# Substitutions in a minibinder against a Flavobacterium protein

The target was a CarboxypepD_reg-like domain-containing protein from Flavobacterium, possibly just one domain of it.

Target sequence: MKKILIVLFLSLSLFSFSQKLKFKKGIVTVDGVEFVKYNEEGFFTSYSTLNDVEFITVLSTSYEERNQAYYSTPNPSKFGIKPTITKSVYTVKFPKLDKELTTNMFRKDLITAVYKNKILNEDGSINEENVDTFISKYNNENLKLKIN

Starting binder sequence: MSEALKRLLELIKEDEDYIFDLAYEAARQGNREMYERAIGNLAYRLGVPEEDVPKYRHLLRLIYDYVKEHGKSYDDEELKEEAIEEAAEEAARE

This is the structural model for those sequences.
């Protein structure tokens, strides 16, 4: 009995969760299961439920900042290091809720966070309480100041 | 292919996620310069030998070009595999 319980306990530790997101042909899948639809055009991305209800929009912007590597690296030109560097910032809106956050999470990290934080209910409706928690967790006000 | 080329391709595969996220976003914005500036920082940070930096940056430019042309045609894992394979073949012909 004790040896069987130890083996069962050890074998349970071998089961780990991983989530594989794939973006292909306007659909995001999670472990091969369709999750949401997306449409990317220029700086703008729309995410919709599988019933074509838009629930997230993402605007990509960028800013330049001083490239510390240029000033700290001997002979920066040999590496193509320039005095400034460009970074991306994303404004994520929940249009039906009139709520937003600012983040540097790129599309895969963003949608992984949306999935894990259960932004959509089982029936495909938006969960406003979980959106509030999501914004509290991921919003970066310092990034918002960068894009004026 | 040369041993130097193999070594540089291994470095690319080690930072694959960063390189492709950067290339995809830069291509989508039409901002090649954003990509060019970031990959200079990357070459130094990874300790690419100075004599190999031109080839390393060339491989990364081939990857950018592939992502710009084909980024919407593949899922992310297919895109990475195809872009690196094409860059390696192109570089080996030179």
């Amino acid at each position: 009995m004790k040896k069987i319980l130890i083996v069962l306990f050890l074998s349970l530790s071998l089961f780990s969760f991983s989530q594989k997101l794939k973006f292909k042909k306007g659909i995001v899948t999670v472990d091969g299961v369709e999750f949401v639809k997306y449409n990317e055009e220029g700086f703008f991305t729309s995410y919709s439920t599988l019933n074509d209800v838009e629930f997230i929009t993402v605007l990509s912007t960028s800013y330049e900042e001083r490239n510390q590597a240029y000033y700290s690296t001997p002979n920066p030109s040999k590496f193509g290091i320039k005095p400034t560097i460009t970074k991306s910032v994303y404004t994520v809106k929940f249009p039906k809720l009139d709520k937003e956050l600012t983040t540097n999470m790129f599309r895969k990290d963003l949608i992984t966070a949306v999935y894990k934080n259960k932004i959509l209910n089982e029936d495909g409706s938006i969960n406003e309480e979980n959106v509030d928690t999501f914004i509290s967790k991921y919003n970066n006000e310092n990034l918002k100041l960068k894009i004026n | 292919m040369s041993e130097a080329l193999k070594r540089l391709l291994e470095l690319i595969k080690e930072d694959e996620d960063y390189i492709f996220d950067l290339a995809y976003e830069a291509a989508r914005q039409g901002n090649r310069e954003m990509y060019e500036r970031a990959i200079g920082n990357l070459a130094y940070r990874l300790g690419v030998p100075e004599e190999d930096v031109p080839k390393y940056r060339h491989l990364l430019r081939l990857i950018y070009d592939y992502v710009k042309e084909h980024g919407k045609s593949y899922d992310d894992e297919e895109l990475k595999e195809e872009a690196i394979e094409e860059a390696a073949e192109e570089a080996a012909r030179e």

Every structure and outcome here is a computed prediction, and none was measured in an experiment.

Design 1. Modelling Q29→E/Y44→W suggested much poorer binding than the reference, meaning the best design so far, here the starting binder. Q29 in helix 1 had rested against target F43 and hydrogen-bonded to target S60 and S88, while Y44 in helix 2 had packed against target T73, F79 and I81. Glutamate cannot donate hydrogen bonds as glutamine does, and tryptophan needs more room than tyrosine. Either could have mattered, but the variant could not be placed reliably.

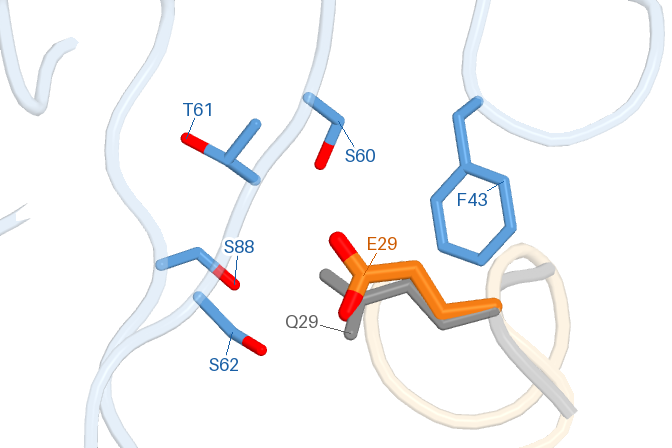
Q29→E overlaid on the reference pose near target F43, S60, S62 and S88, with the old side chain gray, the new one orange and target residues blue. Each close-up shows one of several predicted models, with close polar atoms joined by dashes; the text counts only contacts that most of the models share.

Design 2. E25→D/N41→S/D75→K/E77→A probably made a much worse binder. E25 had hydrogen-bonded to target S60 and lain against target Y90 and F106, and N41 had hydrogen-bonded to target N67. Both replacements were shorter. In the binder's loop, K75 put a positive charge where aspartate had met target K24, while E77 had only grazed target K20. No dependable pose emerged, so lost reach and charge repulsion remained guesses.

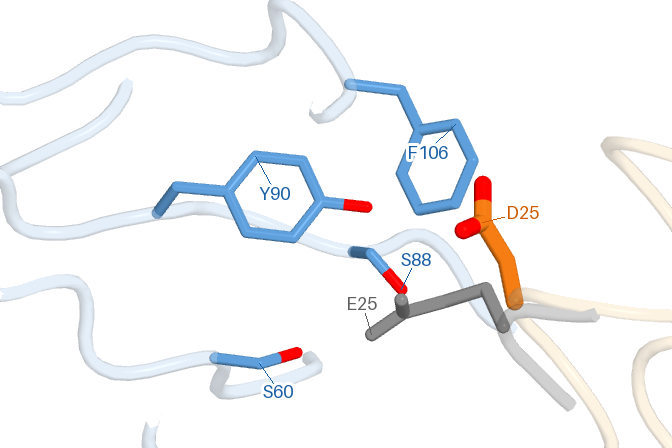
E25→D overlaid on the reference pose near target S60, S88, Y90 and F106.

Design 3. When the binder took on A27→I/Y56→F, its predicted engagement with the target was enhanced. Neither position, in helices 1 and 3, touched the target consistently before or after. Elsewhere, D17 gained a salt bridge to target K108, Y18 settled against target F106 and Q29 added a hydrogen bond to target S62, although Y44 left target I81. The more hydrophobic side chains may have adjusted how the helices sat together. Both substitutions were carried forward in the new reference.

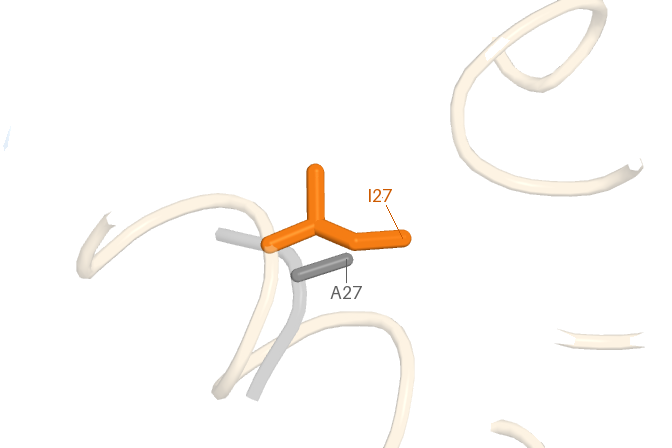
A27→I, with no target residue close enough to be drawn.

Design 4. Binding was modelled for Q29→N/V53→R, which hurt it badly. Asparagine kept the amide but was one carbon shorter, perhaps too short to span target S60, S62 and S88. In helix 3, a long, charged arginine replaced the small hydrophobic valine that had sat against target F79. The resulting pose was too uncertain to show which mattered.

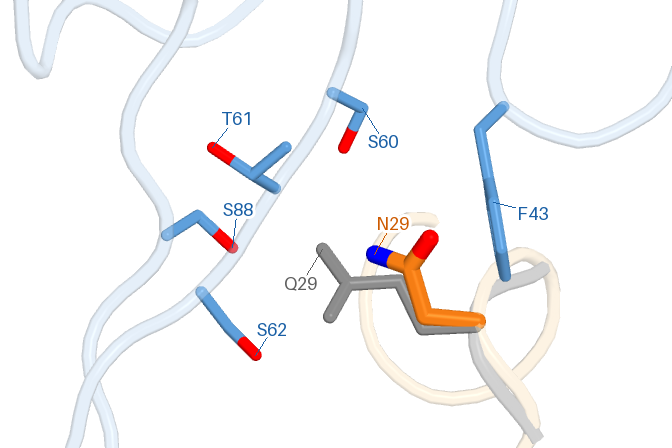
Q29→N overlaid on the reference pose near target F43, S60, S62 and S88.

Design 5. The substitutions D21→W/R28→K/N41→V/V53→Y greatly weakened predicted affinity. R28 in helix 1 had formed a salt bridge with target E40 and hydrogen bonds with target T45 and the F43 backbone. Lysine kept the charge with fewer hydrogen-bonding options. Valine removed the amide that had met target N67, and large rings replaced small side chains beside target F106 and F79. With no trustworthy pose, no single substitution could be blamed.

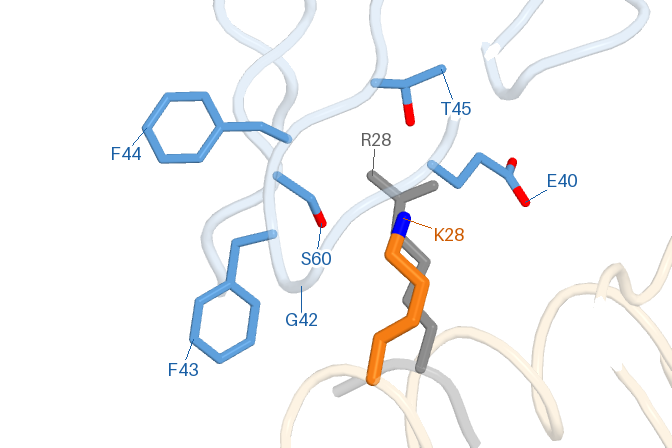
R28→K beside target E40, G42, F43 and T45.

Design 6. With D17→E/V53→H/R57→H/D75→E, the binder was expected to bind far less tightly. D17 and D75 had paired with target K108 and K24, and glutamate kept each charge but lengthened its reach. Histidines replaced the valine against target F79 and the arginine bonded to that residue's backbone. A polar ring may have suited the phenylalanine less well than valine did, though the complex was not modelled with confidence.

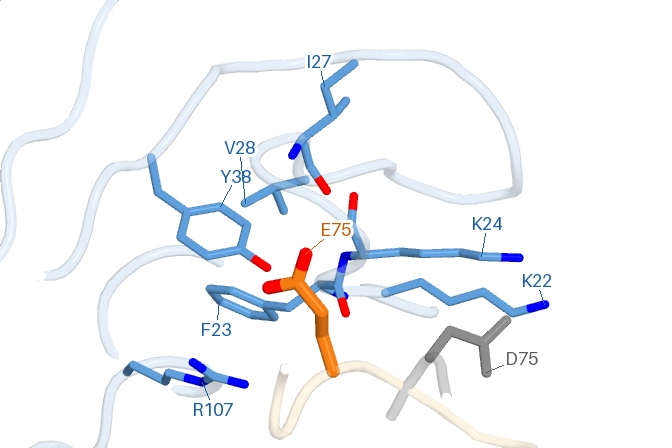
D75→E overlaid on the reference pose near target K22, F23, K24 and R107.

Design 7. Modelling D15→E/L22→V/R28→K/Y66→F suggested much poorer binding. D15 and Y66 had made no lasting contact with the target, and L22 had only brushed target F106, leaving R28 as the one closely engaged residue changed. That did not make it the culprit, because residues away from the interface also shape a helix bundle, and valine favors helices less than leucine. No reliable pose was available to settle the matter.

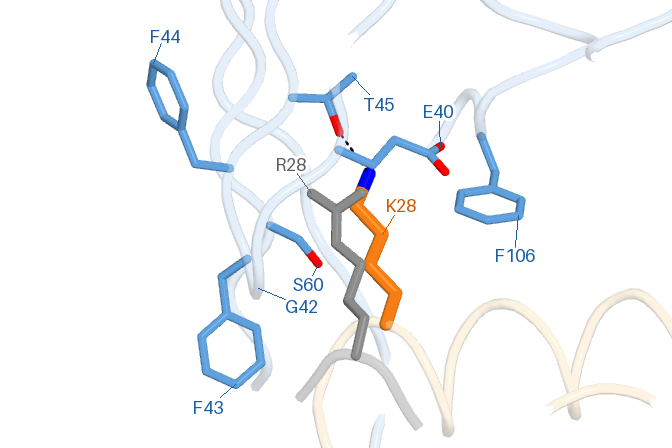
R28→K beside target E40, F43, T45 and F106.

Design 8. D17→E/E25→D/R28→Y/V53→L probably gave a much worse binder. Y28 spread across target E40, G42 to T45, S60 and F106 and still hydrogen-bonded to target T45, but it could not replace the salt bridge. D25 bonded to target S88 and Y90 instead of S60, E17 hardly reached target K108, and L53 stayed against target F79. Y18, D21 and D25 no longer packed against target F106. The broad tyrosine contact apparently did not make up for these losses along helix 1.

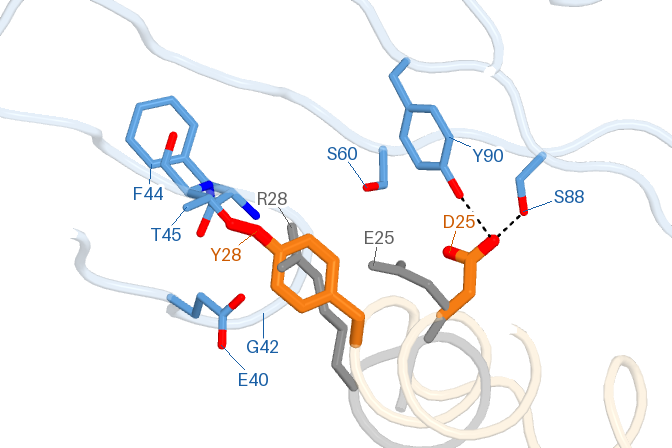
R28→Y and E25→D among target E40, T45, S60, S88 and Y90.

Design 9. When the binder took on Y24→R/R28→K/R37→E/D76→E, its predicted engagement was roughly preserved, and the reference stayed. R24 lost the tyrosine's contacts with target E40 and lay against the like-charged target R107. K28 kept only the salt bridge to target E40. E37 gave up a salt bridge to target E64 but bonded to the target T86 backbone, while E76 paired with target R107 and E33 with target K82. Gains may have offset losses. Lysine at 28 was tolerable in this company, which cautioned against blaming it alone for designs 5 and 7.

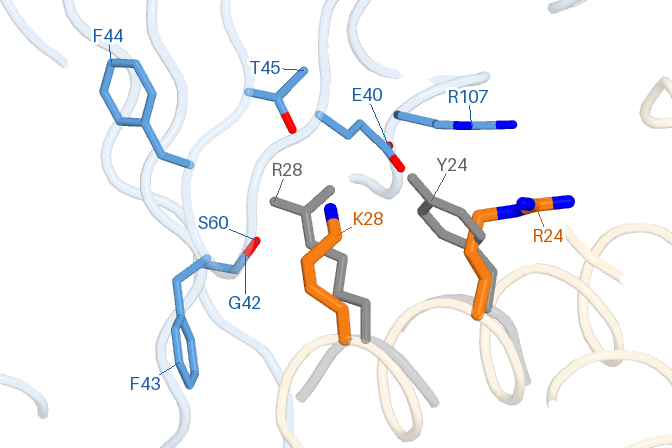
R28→K and Y24→R near target E40, T45 and R107.

Design 10. Binding was modelled for Y24→W/E25→M/N41→S/R57→H, which reduced it sharply. W24 made only glancing contact with target E40 and R107, where tyrosine had hydrogen-bonded to both. M25 lay against target S60 and F106 without the glutamate's hydrogen bond, and Y18 left target F106. H57 scarcely met target F79, whereas S41 still bonded to target N67. The weakened contacts of helix 1 offered a plausible explanation, though not an isolated one.

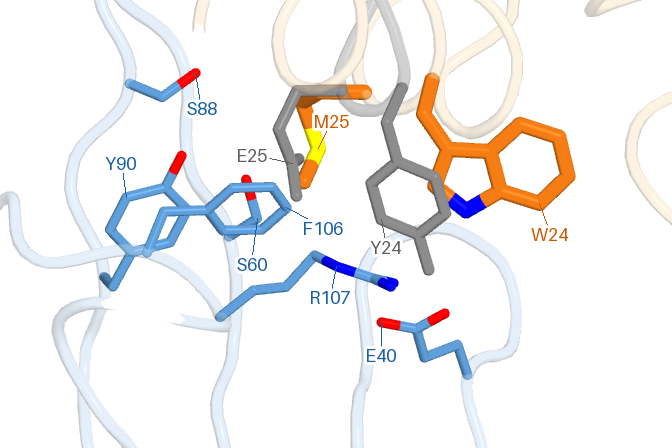
E25→M and Y24→W near target E40, S60, Y90, F106 and R107.

Design 11. The pair Y18→F/L22→V greatly weakened predicted affinity. Y18 had packed against target F106, but F18, lacking only the hydroxyl, made no consistent contact. V22 brushed target F106 much as leucine had, and R37 lost its salt bridge to target E64. These changes seemed small for so large a drop. Valine at 22 had also been in design 7, so a disturbance of helix 1 was possible.

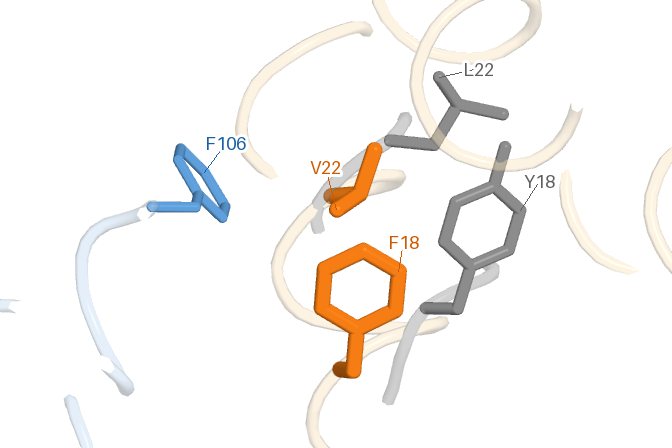
L22→V and Y18→F near target F106.

Design 12. With D21→V/D76→A, the binder was expected to bind far less tightly, and its position on the target became uncertain. D21 had lain against target F106, and D76 in helix 4 had touched target K22 and hydrogen-bonded to the target F23 backbone. Alanine could not make that side-chain bond. Both substitutions also removed negative charge, which may have mattered near a target surface rich in lysine and arginine.

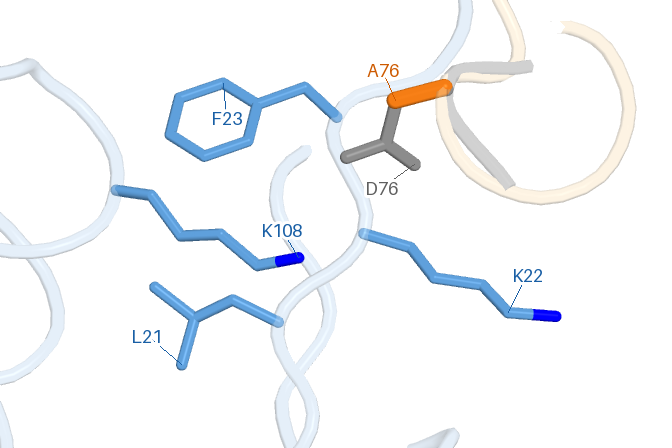
D76→A overlaid on the reference pose near target K22, F23 and K108.

Design 13. Modelling L22→I/E25→K/N41→Q/A43→Q suggested much poorer binding. Lysine reversed the charge at the position facing target S60, Y90 and F106, and Q41 lengthened the side chain that had bonded to target N67. L22 and A43 had only skimmed target F106 and F79, respectively, so their replacements changed the shape at the margins. The charge reversal was a reasonable suspect, but no credible pose supported it.

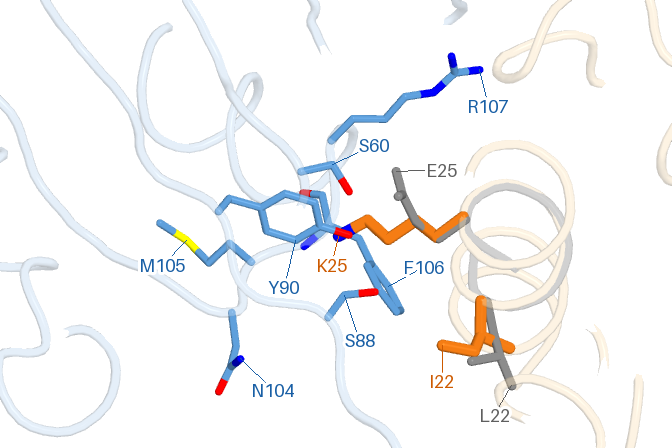
E25→K and L22→I overlaid on the reference pose near target S60, Y90, F106 and R107.

Design 14. E25→W/R28→S/M34→I/D76→A probably produced a much worse binder, with no well-defined placement. Tryptophan put a bulky ring where glutamate had bonded to target S60, and serine was presumably too short to reproduce the arginine's links to target E40, F43 and T45. A branched isoleucine replaced the flexible methionine against target T86, and A76 again removed the group that had bonded to the target F23 backbone.

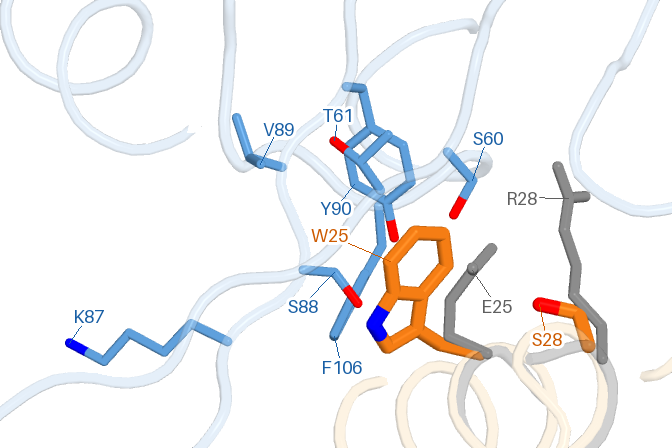
R28→S and E25→W overlaid on the reference pose near target S60, S88, Y90 and F106.

Design 15. When the binder took on Y44→A/V53→P/R57→K/D75→K, its predicted engagement was severely impaired. Y44, V53 and R57 had all met target F79, so that whole patch changed at once. Alanine removed the ring, and proline risked distorting helix 3. K75 also turned a salt bridge with target K24 into a potential repulsion. The pose was too doubtful to separate these possibilities.

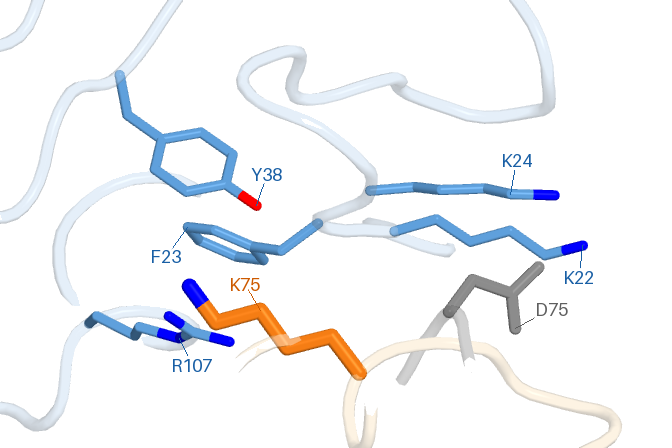
D75→K overlaid on the reference pose near target K22, K24 and R107.

Design 16. Binding was modelled for Y24→R/R37→Q/R57→L/E77→D, which helped it. Q37 in helix 2 gave up the salt bridge to target E64 but hydrogen-bonded to target T84 and T86 and packed against target I85. An amide both donates and accepts hydrogen bonds, which may suit this threonine-bearing strand. D77 paired with target K20 instead of K108, while M34 reached target S88 and Y44 regained target I81. R24 again sat by the like-charged target R107, and L57 lost the bond to the target F79 backbone, so neither feature prevented a gain. All four substitutions passed into the new reference, with none individually credited.

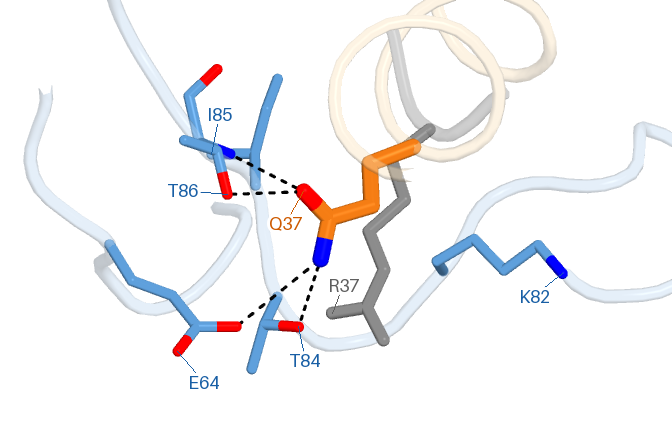
R37→Q beside target E64, K82, T84, I85 and T86.

Design 17. The set R28→L/Q37→Y/G40→V/S73→Y greatly weakened predicted affinity and left no convincing pose. Leucine could not supply the arginine's hydrogen bonds to target T45 and the G42 backbone, and tyrosine replaced the amide that had engaged target T84 and T86. G40 had lain just within reach of target F79, G80 and I81, and S73 of target K24, so larger side chains there may have crowded the target.

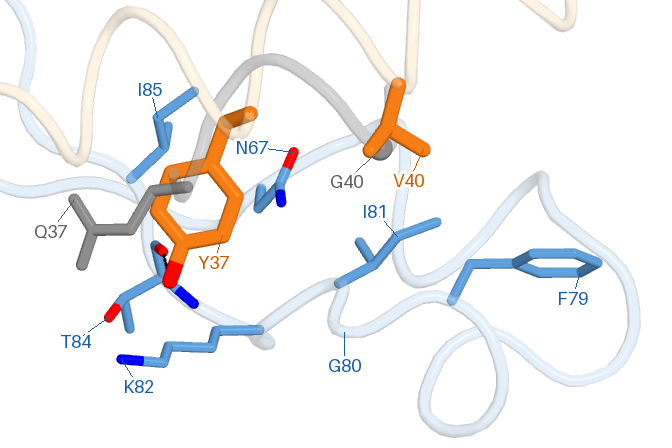
Q37→Y and G40→V near target F79, G80, I81, T84 and I85.

Design 18. With Q37→W/K80→E, the binder was expected to bind far less tightly. E80 in helix 4 turned a like-charge encounter with target K108 into a salt bridge, ordinarily a favorable exchange. W37 packed against target K82, T84 and I85 but made none of the glutamine's hydrogen bonds. Losing those bonds was the likelier cause, although the substitutions were not tested separately.

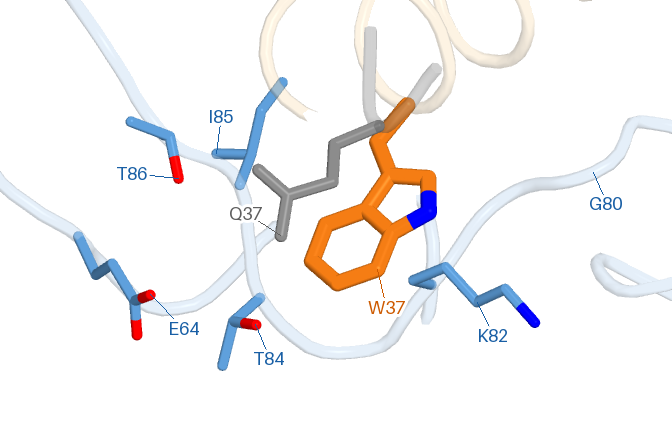
Q37→W beside target K82, T84, I85 and T86.

The best design overall was design 16, which carried Y24→R/A27→I/R37→Q/Y56→F/R57→L/E77→D. It had a confidently modelled interface and was predicted to bind far better than the starting binder.

Final binder sequence: MSEALKRLLELIKEDEDYIFDLAREAIRQGNREMYEQAIGNLAYRLGVPEEDVPKFLHLLRLIYDYVKEHGKSYDDDELKEEAIEEAAEEAARE

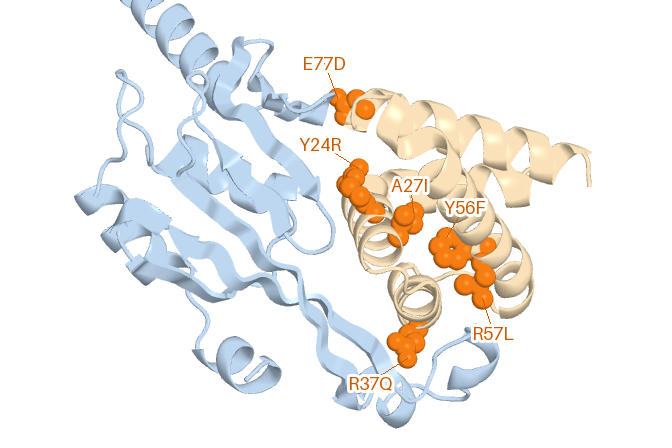
The whole final complex, with the target pale blue, the binder pale orange and side chains that differ from the start as orange spheres.

Because substitutions always came in groups, the preferences at single positions remained inferences. On helix 1, the predictions favored E25 and Q29, polar side chains long enough to bond to target S60 and the neighboring Y90 or S62. They favored a long, positive side chain at 28, arginine or possibly lysine, near target E40 and T45. Y18 and D21 lay against target F106, and D17 paired with target K108.

On helices 2 and 3, the predictions favored a flexible hydrogen-bonding residue at 37 for target T84 and T86, glutamine in the best design, with M34 alongside and N41 facing target N67. Y44 and the small hydrophobic V53 covered target F79. Acidic residues from 75 to 78 matched target K20, K22, K24 and R107, and the hydrophobic I27 and F56 were favored together without direct contact.

The predictions argued against aromatic rings at 21, 25, 28 and 37, shortening 25 or 29, branched residues at 22, lysine at 75 and alanine at 76. They gave little reason to chase extra packing or a single new salt bridge at the expense of the existing hydrogen bonds along the target's strands.